# Editing a minibinder against a cyclic nucleotide-binding domain protein

The target is a cyclic nucleotide-binding domain-containing protein from Alphaproteobacteria, possibly just one domain of it. Its site spans a helical surface and neighbouring strands, with hydrophobic side chains bordered by polar and charged ones.

Target sequence: MEQVHLYKGEVAVMAGTEADHFFLVRHGRLTRVDINDKDSDYAENEMLGITNVLRRQAYRHTYVASLTTTLVKLDQSVITSRLAEQSKSFQALFGNIVGQLDGG

Starting minibinder, 91 residues: MPRRRRVVAIYVSPDLPASVERKIAELAATGNFTLLNLTFDEETETLRMIVRDEDGRLYAFYFPLGSDPDLPEPRAEGEEEVPEEELVTVR

Computed backbone of the complex, before any changes:
Amino acid sequence: MEQVHLYKGEVAVMAGTEADHFFLVRHGRLTRVDINDKDSDYAENEMLGITNVLRRQAYRHTYVASLTTTLVKLDQSVITSRLAEQSKSFQALFGNIVGQLDGG
Amino acid sequence: MPRRRRVVAIYVSPDLPASVERKIAELAATGNFTLLNLTFDEETETLRMIVRDEDGRLYAFYFPLGSDPDLPEPRAEGEEEVPEEELVTVR
């Protein structure tokens, strides 16, 4: 899996861009630029963009590194190919599960 | 001691037991569940999704995404305990 390294202030994703990848925060912190709410941050072991990728939706918000950050970058195809191997019931359940998430 | 809750762990595969498949089909068809937590474990490359059904029963679905993961054995349903704080954070 590919890694992305960001210094404080660098942009991880920009609002309005297509979500071809999602990201796991391995170290550091991503902060939403337009709100002062820590619950909107992505910290270690949290994932940015999985719902955007699965719903084929653009990112709705811009996230920047609020300190030195390392991301694991995952391609959309990682989920898509594995999901296609599962039963139709699980594919439907997975879609419903993702439907309960808010995107980034 | 942190409070812990029991969950039914389901390791997702194409050949799940019939009882597990029926539960999955029920949740998919009705939508009568709440997503409580979604996390990804980089070492196992596995997505864990914790849901609560309409009876309050907790299920953790482990969905492996890696091409060569350390797959759990058995492929069947099991029980786990998770910290309660993981059951109240949904993004």

All structures and binding outcomes here are predictions, with no experimental measurements behind them. Each mutant is built on and compared with the running best, initially the starting design.

## Leucine 27 to lysine

Leu27, in the binder's first helix, rests against target Leu93. Changing it to lysine leaves predicted affinity about the same, and the edit is not kept. Lys27 only grazes target Leu93 and Asn96, while binder Pro14 gains contact with target Glu85. The leucine contact seems dispensable.

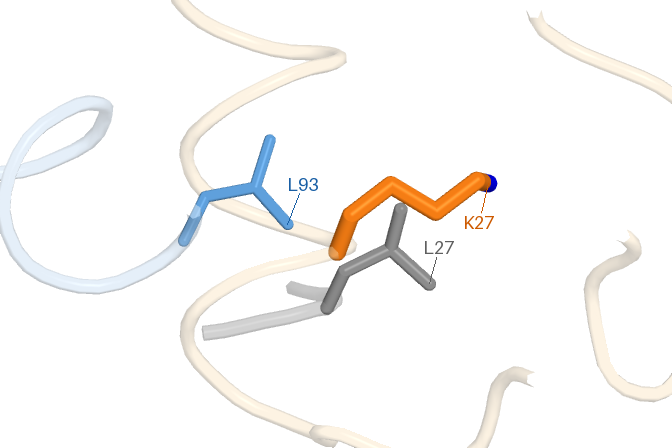
Leucine 27 to lysine, with the old side chain in gray, the new one in orange and target Leu93 in blue. These views use one predicted model apiece and draw its polar contacts as dashes; the description keeps to bonds found in a majority of the models.

## Proline 14 to tyrosine and phenylalanine 63 to serine

Binder loop residue Pro14 skims target Glu85 and Gln86, while Phe63, in the fourth strand, nestles among target Arg82, Leu83, Gln86, Phe90 and Phe94. The mutant with tyrosine and serine in their places is a poorer predicted binder and is dropped. Tyr14 stays peripheral, and Ser63 retains only target Phe90. Lost aromatic packing is the likely cause, though the edits are not tested separately.

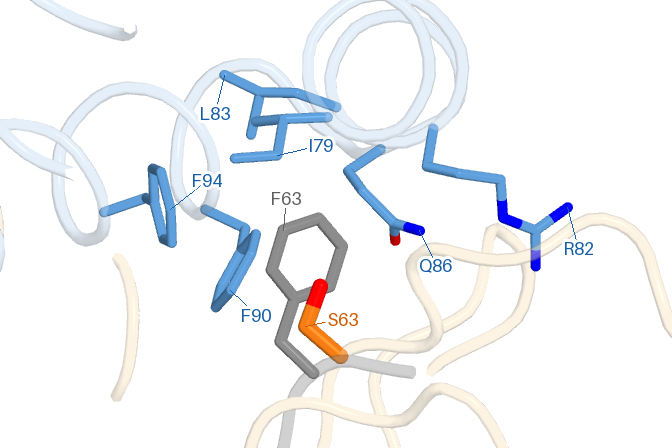
Phenylalanine 63 to serine, with target Ile79, Arg82, Leu83, Gln86, Phe90 and Phe94.

## Proline 64 to histidine

Pro64, in the binder's fourth strand, hardly reaches target Arg82. Histidine gives a comparable predicted binder, so the running best stands. His64 is similarly marginal, and the backbone hydrogen bond from binder Leu65 to target Arg82 disappears without evident cost.

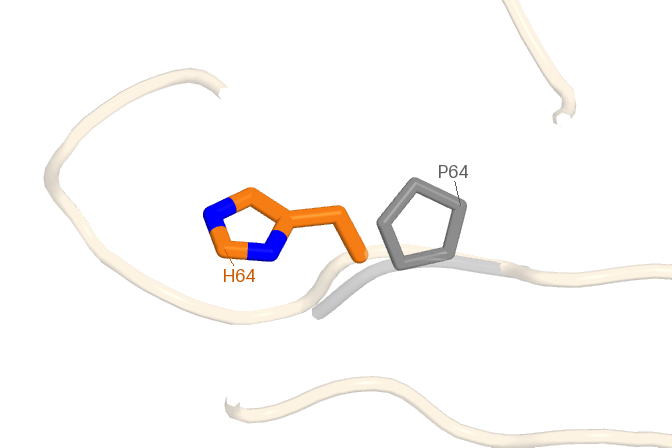
Proline 64 to histidine, with no target residue near enough to draw.

## Serine 13 to methionine

Binder loop residue Ser13 brushes target Gln86. A methionine here is expected to make little difference to affinity and is not adopted. Met13 also just brushes Gln86, suggesting that its extra length finds nothing to fill. Binder Leu65 again loses its hydrogen bond to target Arg82.

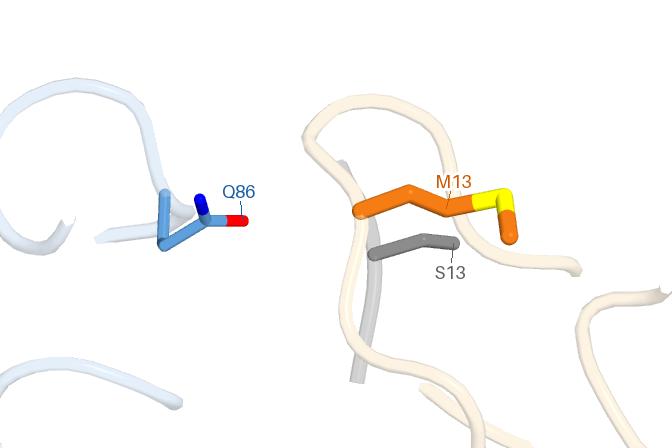
Serine 13 to methionine, beside target Gln86.

## Phenylalanine 61 to tyrosine and phenylalanine 63 to aspartate

In the binder's fourth strand, Phe61 touches target Leu93, and Phe63 fills the helical patch around target Leu83, Phe90 and Phe94. Changing them to tyrosine and aspartate is expected to reduce affinity, and neither edit is kept. Tyr61 preserves its contact, whereas Asp63 hydrogen-bonds to target Gln86 and lies against only Phe90. A small charged group probably suits this largely hydrophobic patch poorly, although the tyrosine may contribute.

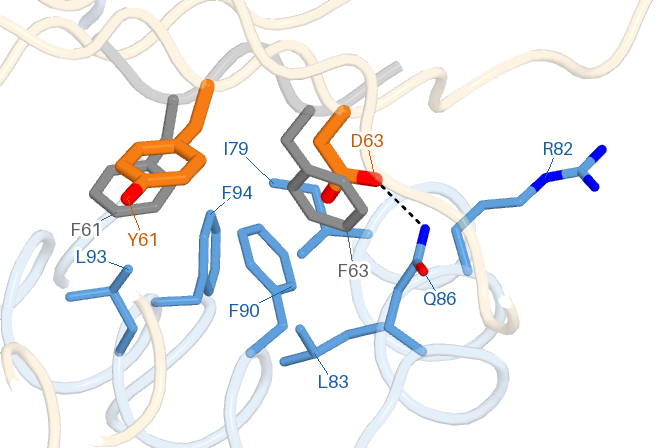
Phenylalanine 61 to tyrosine and phenylalanine 63 to aspartate, with target residues including Gln86, Phe90, Leu93 and Phe94.

## Arginine 91 to isoleucine

The binder's terminal Arg91 hydrogen-bonds to the target backbone at Asp39 and Asp41, touches target Tyr42 and forms a salt bridge with target Glu46. With isoleucine, predicted affinity is essentially unchanged, and the running best stays. Ile91 merely grazes target Asp102, and binder Leu27 loses contact with target Leu93. The arginine's polar network may be worth little because a chain end can move freely.

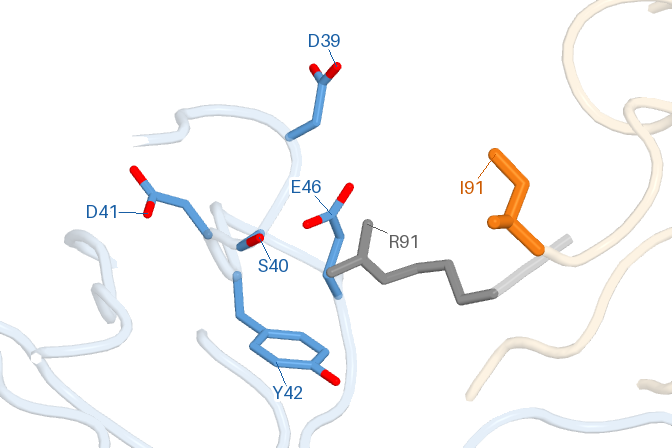
Arginine 91 to isoleucine, with target Asp39, Ser40, Asp41, Tyr42 and Glu46.

## Leucine 35 to phenylalanine and glutamate 42 to aspartate

Leu35, in the binder's second strand, meets target Ile97, Gln100 and Leu101. Binder loop residue Glu42 forms a salt bridge with target Arg26 and touches Val72. The phenylalanine and aspartate mutant is a similar predicted binder and is set aside. Both new side chains keep those partners, which may explain the tolerance. Binder positions 33 and 35 lose their backbone hydrogen bonds to target Gln100, while binder Met49 reaches target Phe90.

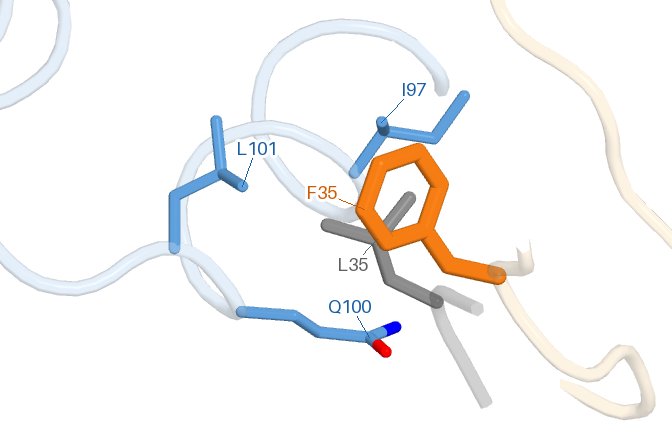
Leucine 35 to phenylalanine, with target Ile97, Gln100 and Leu101.

## Alanine 28 to serine and threonine 34 to asparagine

Ala28, in the binder's first helix, sits against target Ala92 and Leu93, its backbone hydrogen-bonded to target Asn96. Second-strand Thr34 scarcely meets target Gln100. Serine and asparagine bring no clear change in expected affinity and are not retained. The contacts persist, so both positions appear to accept these modest polar edits.

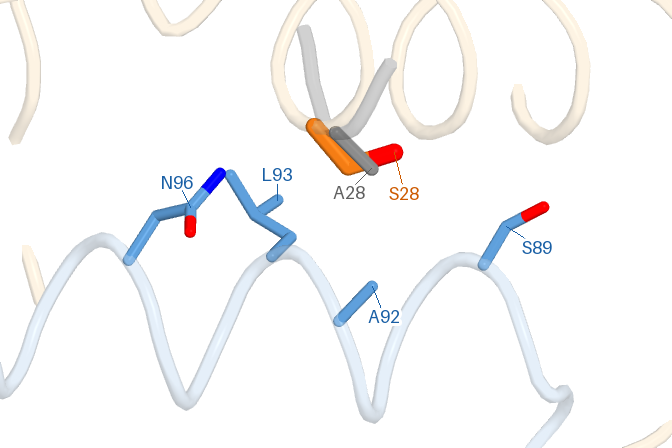
Alanine 28 to serine, with target Ser89, Ala92, Leu93 and Asn96.

## Glutamate 21 to serine

Glu21, in the same binder helix, hydrogen-bonds to target Ser87. Predicted affinity holds level with serine, leaving the running best in place. Ser21 has no stable target partner, while binder Glu42 gains a hydrogen bond to target Gln3. The original bond is probably minor or compensated.

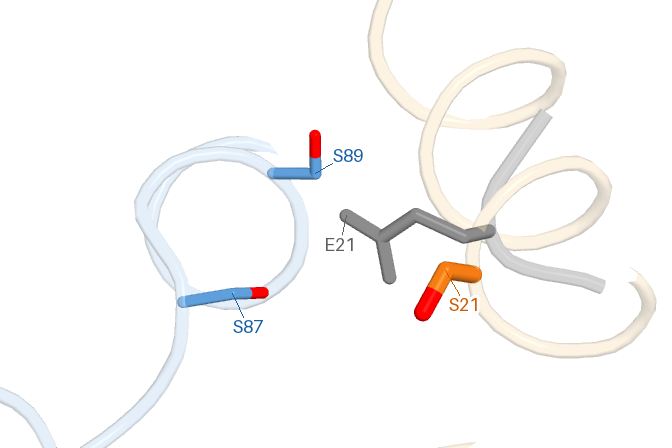
Glutamate 21 to serine, near target Ser87 and Ser89.

## Valine 12 to tryptophan and phenylalanine 63 to tyrosine

Binder loop residue Val12 touches target Gln86 and Phe90, which also line the patch occupied by binder Phe63. Tryptophan and tyrosine together make a poorer predicted binder, and both are discarded. Trp12 hydrogen-bonds to target Gln86 but loses Phe90. Tyr63 keeps the ring's contacts and adds hydrogen bonds to the target backbone at Ile79 and Leu83. Burying a hydroxyl may cost more than those bonds return, or the bulky tryptophan may fit badly.

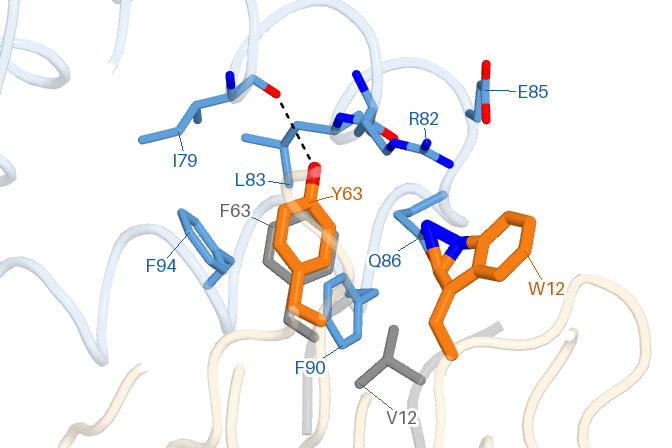
Valine 12 to tryptophan and phenylalanine 63 to tyrosine, with target residues including Ile79, Leu83, Gln86 and Phe90.

## Glutamate 42 to proline

Proline replaces binder Glu42, which pairs with target Arg26 and touches Val72. The mutant is about as good a predicted binder and is not carried forward. Pro42 lies against target Leu24 and Arg26, suggesting that nonpolar contact can stand in for the salt bridge.

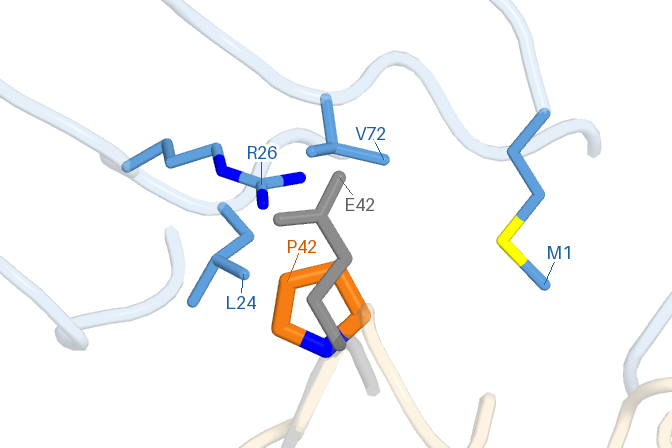
Glutamate 42 to proline, with target Met1, Leu24, Arg26 and Val72.

## Glutamate 45 to alanine

Glu45, in the binder's third strand, leans on target Met1. Trimming it to alanine is expected to leave affinity much as it is, and the glutamate stays. Ala45 hardly reaches Met1, so this contact probably contributes little.

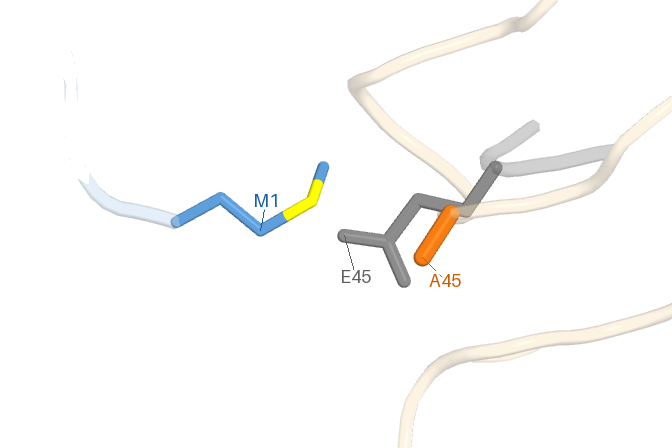
Glutamate 45 to alanine, beside target Met1.

## Phenylalanine 40 to methionine

Phe40, in the binder's second strand, lies on Leu24, Met47 and Leu74 of the target's strands. Methionine here is expected to enhance affinity, and this mutant becomes the running best. Met40 keeps those partners and adds target Met1. New hydrogen bonds also join binder Thr39 to the backbone of target Asn45, and binder Glu42 to target Gln3. A flexible hydrophobic chain may fit this surface better than a rigid ring, letting its neighbours settle against the target.

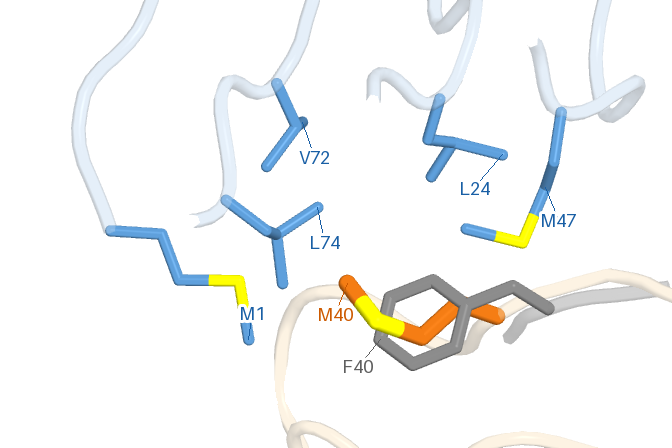
Phenylalanine 40 to methionine, with target Met1, Leu24, Met47, Val72 and Leu74.

## Phenylalanine 33 to asparagine

Phe33, in the same binder strand, covers target Leu93, Asn96, Ile97 and Gln100. With asparagine, predicted affinity roughly matches that of the Met40 running best, and the edit is left behind. Asn33 retains only a backbone hydrogen bond to target Gln100. Gains elsewhere, such as binder Leu38 meeting target Ile50, may compensate, but the contacts do not clearly explain this tolerance.

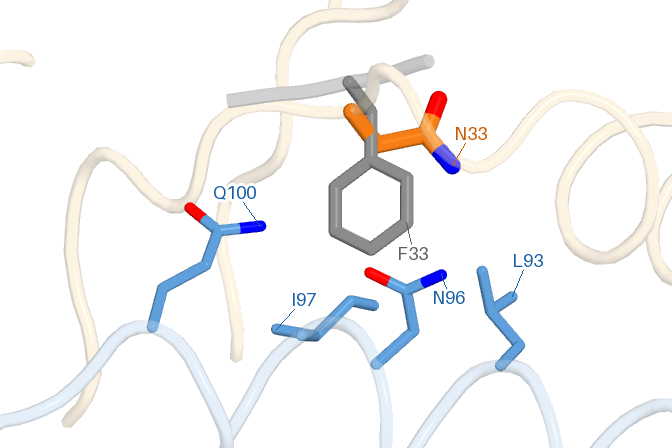
Phenylalanine 33 to asparagine, with target Leu93, Asn96, Ile97 and Gln100.

## Arginine 91 to glutamate

In the running best, binder Arg91 and target Asp102 share a hydrogen bond between their backbones. Glutamate gives a poorer predicted binder and is rejected. Glu91 only skims Asp102, and binder Leu27, Phe33 and Leu65 each lose some packing. Since neutral isoleucine is tolerated in the starting design, repulsion from target Asp39, Asp41, Glu46 and Asp102 is a likelier cause than the missing arginine.

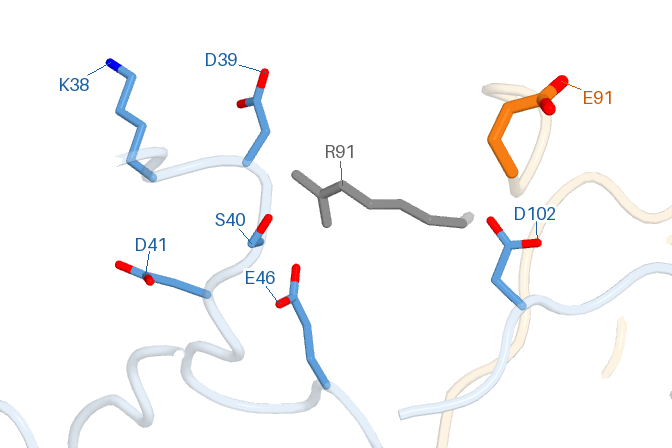
Arginine 91 to glutamate, with target Lys38, Asp39, Ser40, Asp41, Glu46 and Asp102.

## Serine 67 to aspartate

Binder loop residue Ser67 lightly touches target Arg82. Aspartate has no clear effect on expected affinity and is not kept. Asp67 rests against Arg82 and forms a salt bridge with it, while binder Arg91 pairs with target Glu46. The cost of removing water from these charges may cancel their attraction.

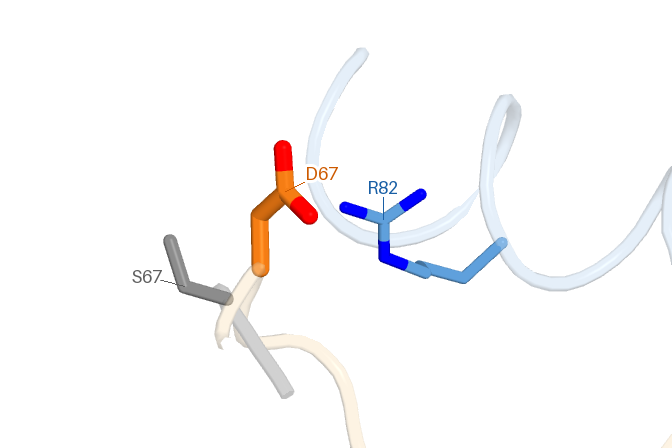
Serine 67 to aspartate, beside target Arg82.

## Arginine 4 to tyrosine and glutamate 42 to phenylalanine

Arg4, in the binder's first strand, has no lasting target partner, while binder Glu42 bonds with target Gln3 and Arg26 and touches Val72. The tyrosine and phenylalanine mutant is a better predicted binder, and both edits join Met40 in the running best. Tyr4 remains unengaged, whereas Phe42 spreads over target Met1, Leu24, Arg26 and Val72, and binder Glu43 takes over the salt bridge to Arg26. Binder Met40 gives up target Met1 but gains a backbone hydrogen bond with target Asn45, replacing the one from Thr39. Broader hydrophobic coverage with the charge pairing preserved is the likely benefit, though a contribution from Tyr4 cannot be excluded.

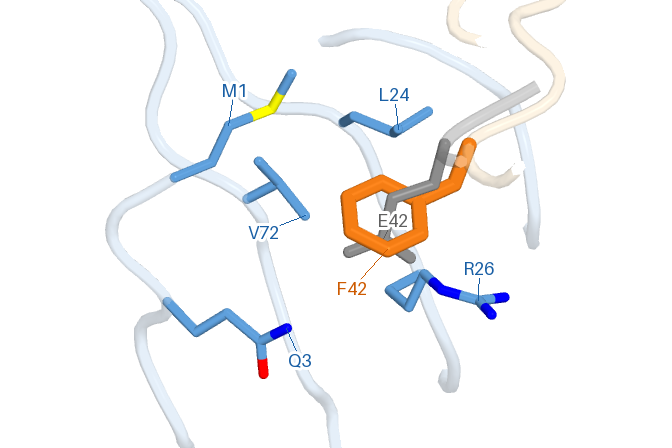
Glutamate 42 to phenylalanine, with target Met1, Gln3, Leu24, Arg26 and Val72.

## Leucine 35 to isoleucine and methionine 49 to tyrosine

Binder Leu35 touches target Ile97 and Leu101, and Met49, in the binder's third strand, meets target Phe90, Phe94 and Ile97. Isoleucine and tyrosine together are expected to reduce affinity, so the running best stands. Both keep their partners, and Ile35 adds packing against target Gln100, so the contacts offer no clear explanation. A rigid, polar-tipped ring at 49 or the altered branching at 35 may fit less comfortably.

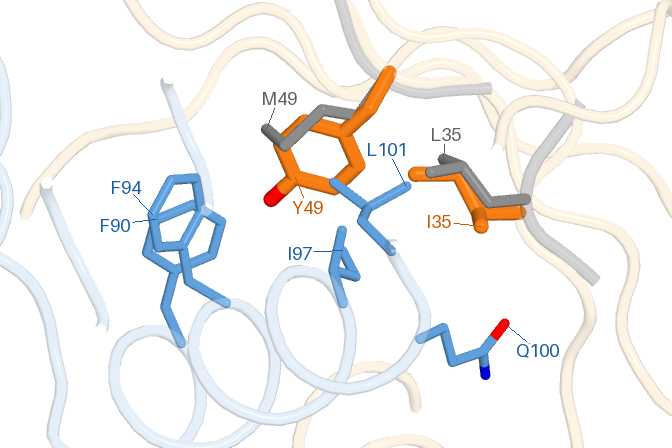
Leucine 35 to isoleucine and methionine 49 to tyrosine, with target Phe90, Phe94, Ile97, Gln100 and Leu101.

## The resulting design and what the target favors

The overall best carries arginine 4 to tyrosine, phenylalanine 40 to methionine and glutamate 42 to phenylalanine. It is a far better predicted binder than the starting design, and its interface is modelled with confidence.

Final sequence: MPRYRRVVAIYVSPDLPASVERKIAELAATGNFTLLNLTMDFETETLRMIVRDEDGRLYAFYFPLGSDPDLPEPRAEGEEEVPEEELVTVR

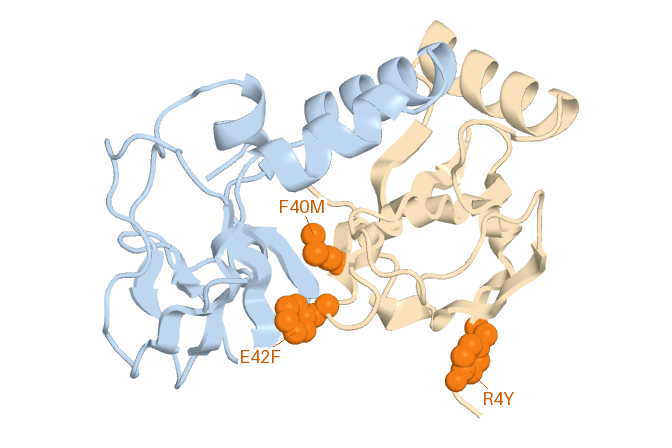
The whole final complex, with the target in pale blue, the binder in pale orange and the side chains that differ from the start as orange spheres.

The predictions favor hydrophobic coverage of both parts of the site. On the target's helices, binder Phe63 sits against target Leu83, Phe90 and Phe94, supported by binder Val12, Ile24, Leu35, Leu47 and Met49. On the target's strands, they favor a flexible methionine at binder position 40 and probably an aromatic ring at 42, with binder Glu43 pairing with target Arg26. Binder positions 13, 21, 27, 33, 45, 64 and 67 tolerate the edits tried, and extra salt bridges alone bring no predicted gain.

The predictions argue against a negative charge at binder position 91 and against combining Ile35 with Tyr49. They also favor keeping phenylalanine at 63: every mutant with a polar group there is a poorer predicted binder, although each carries a second edit.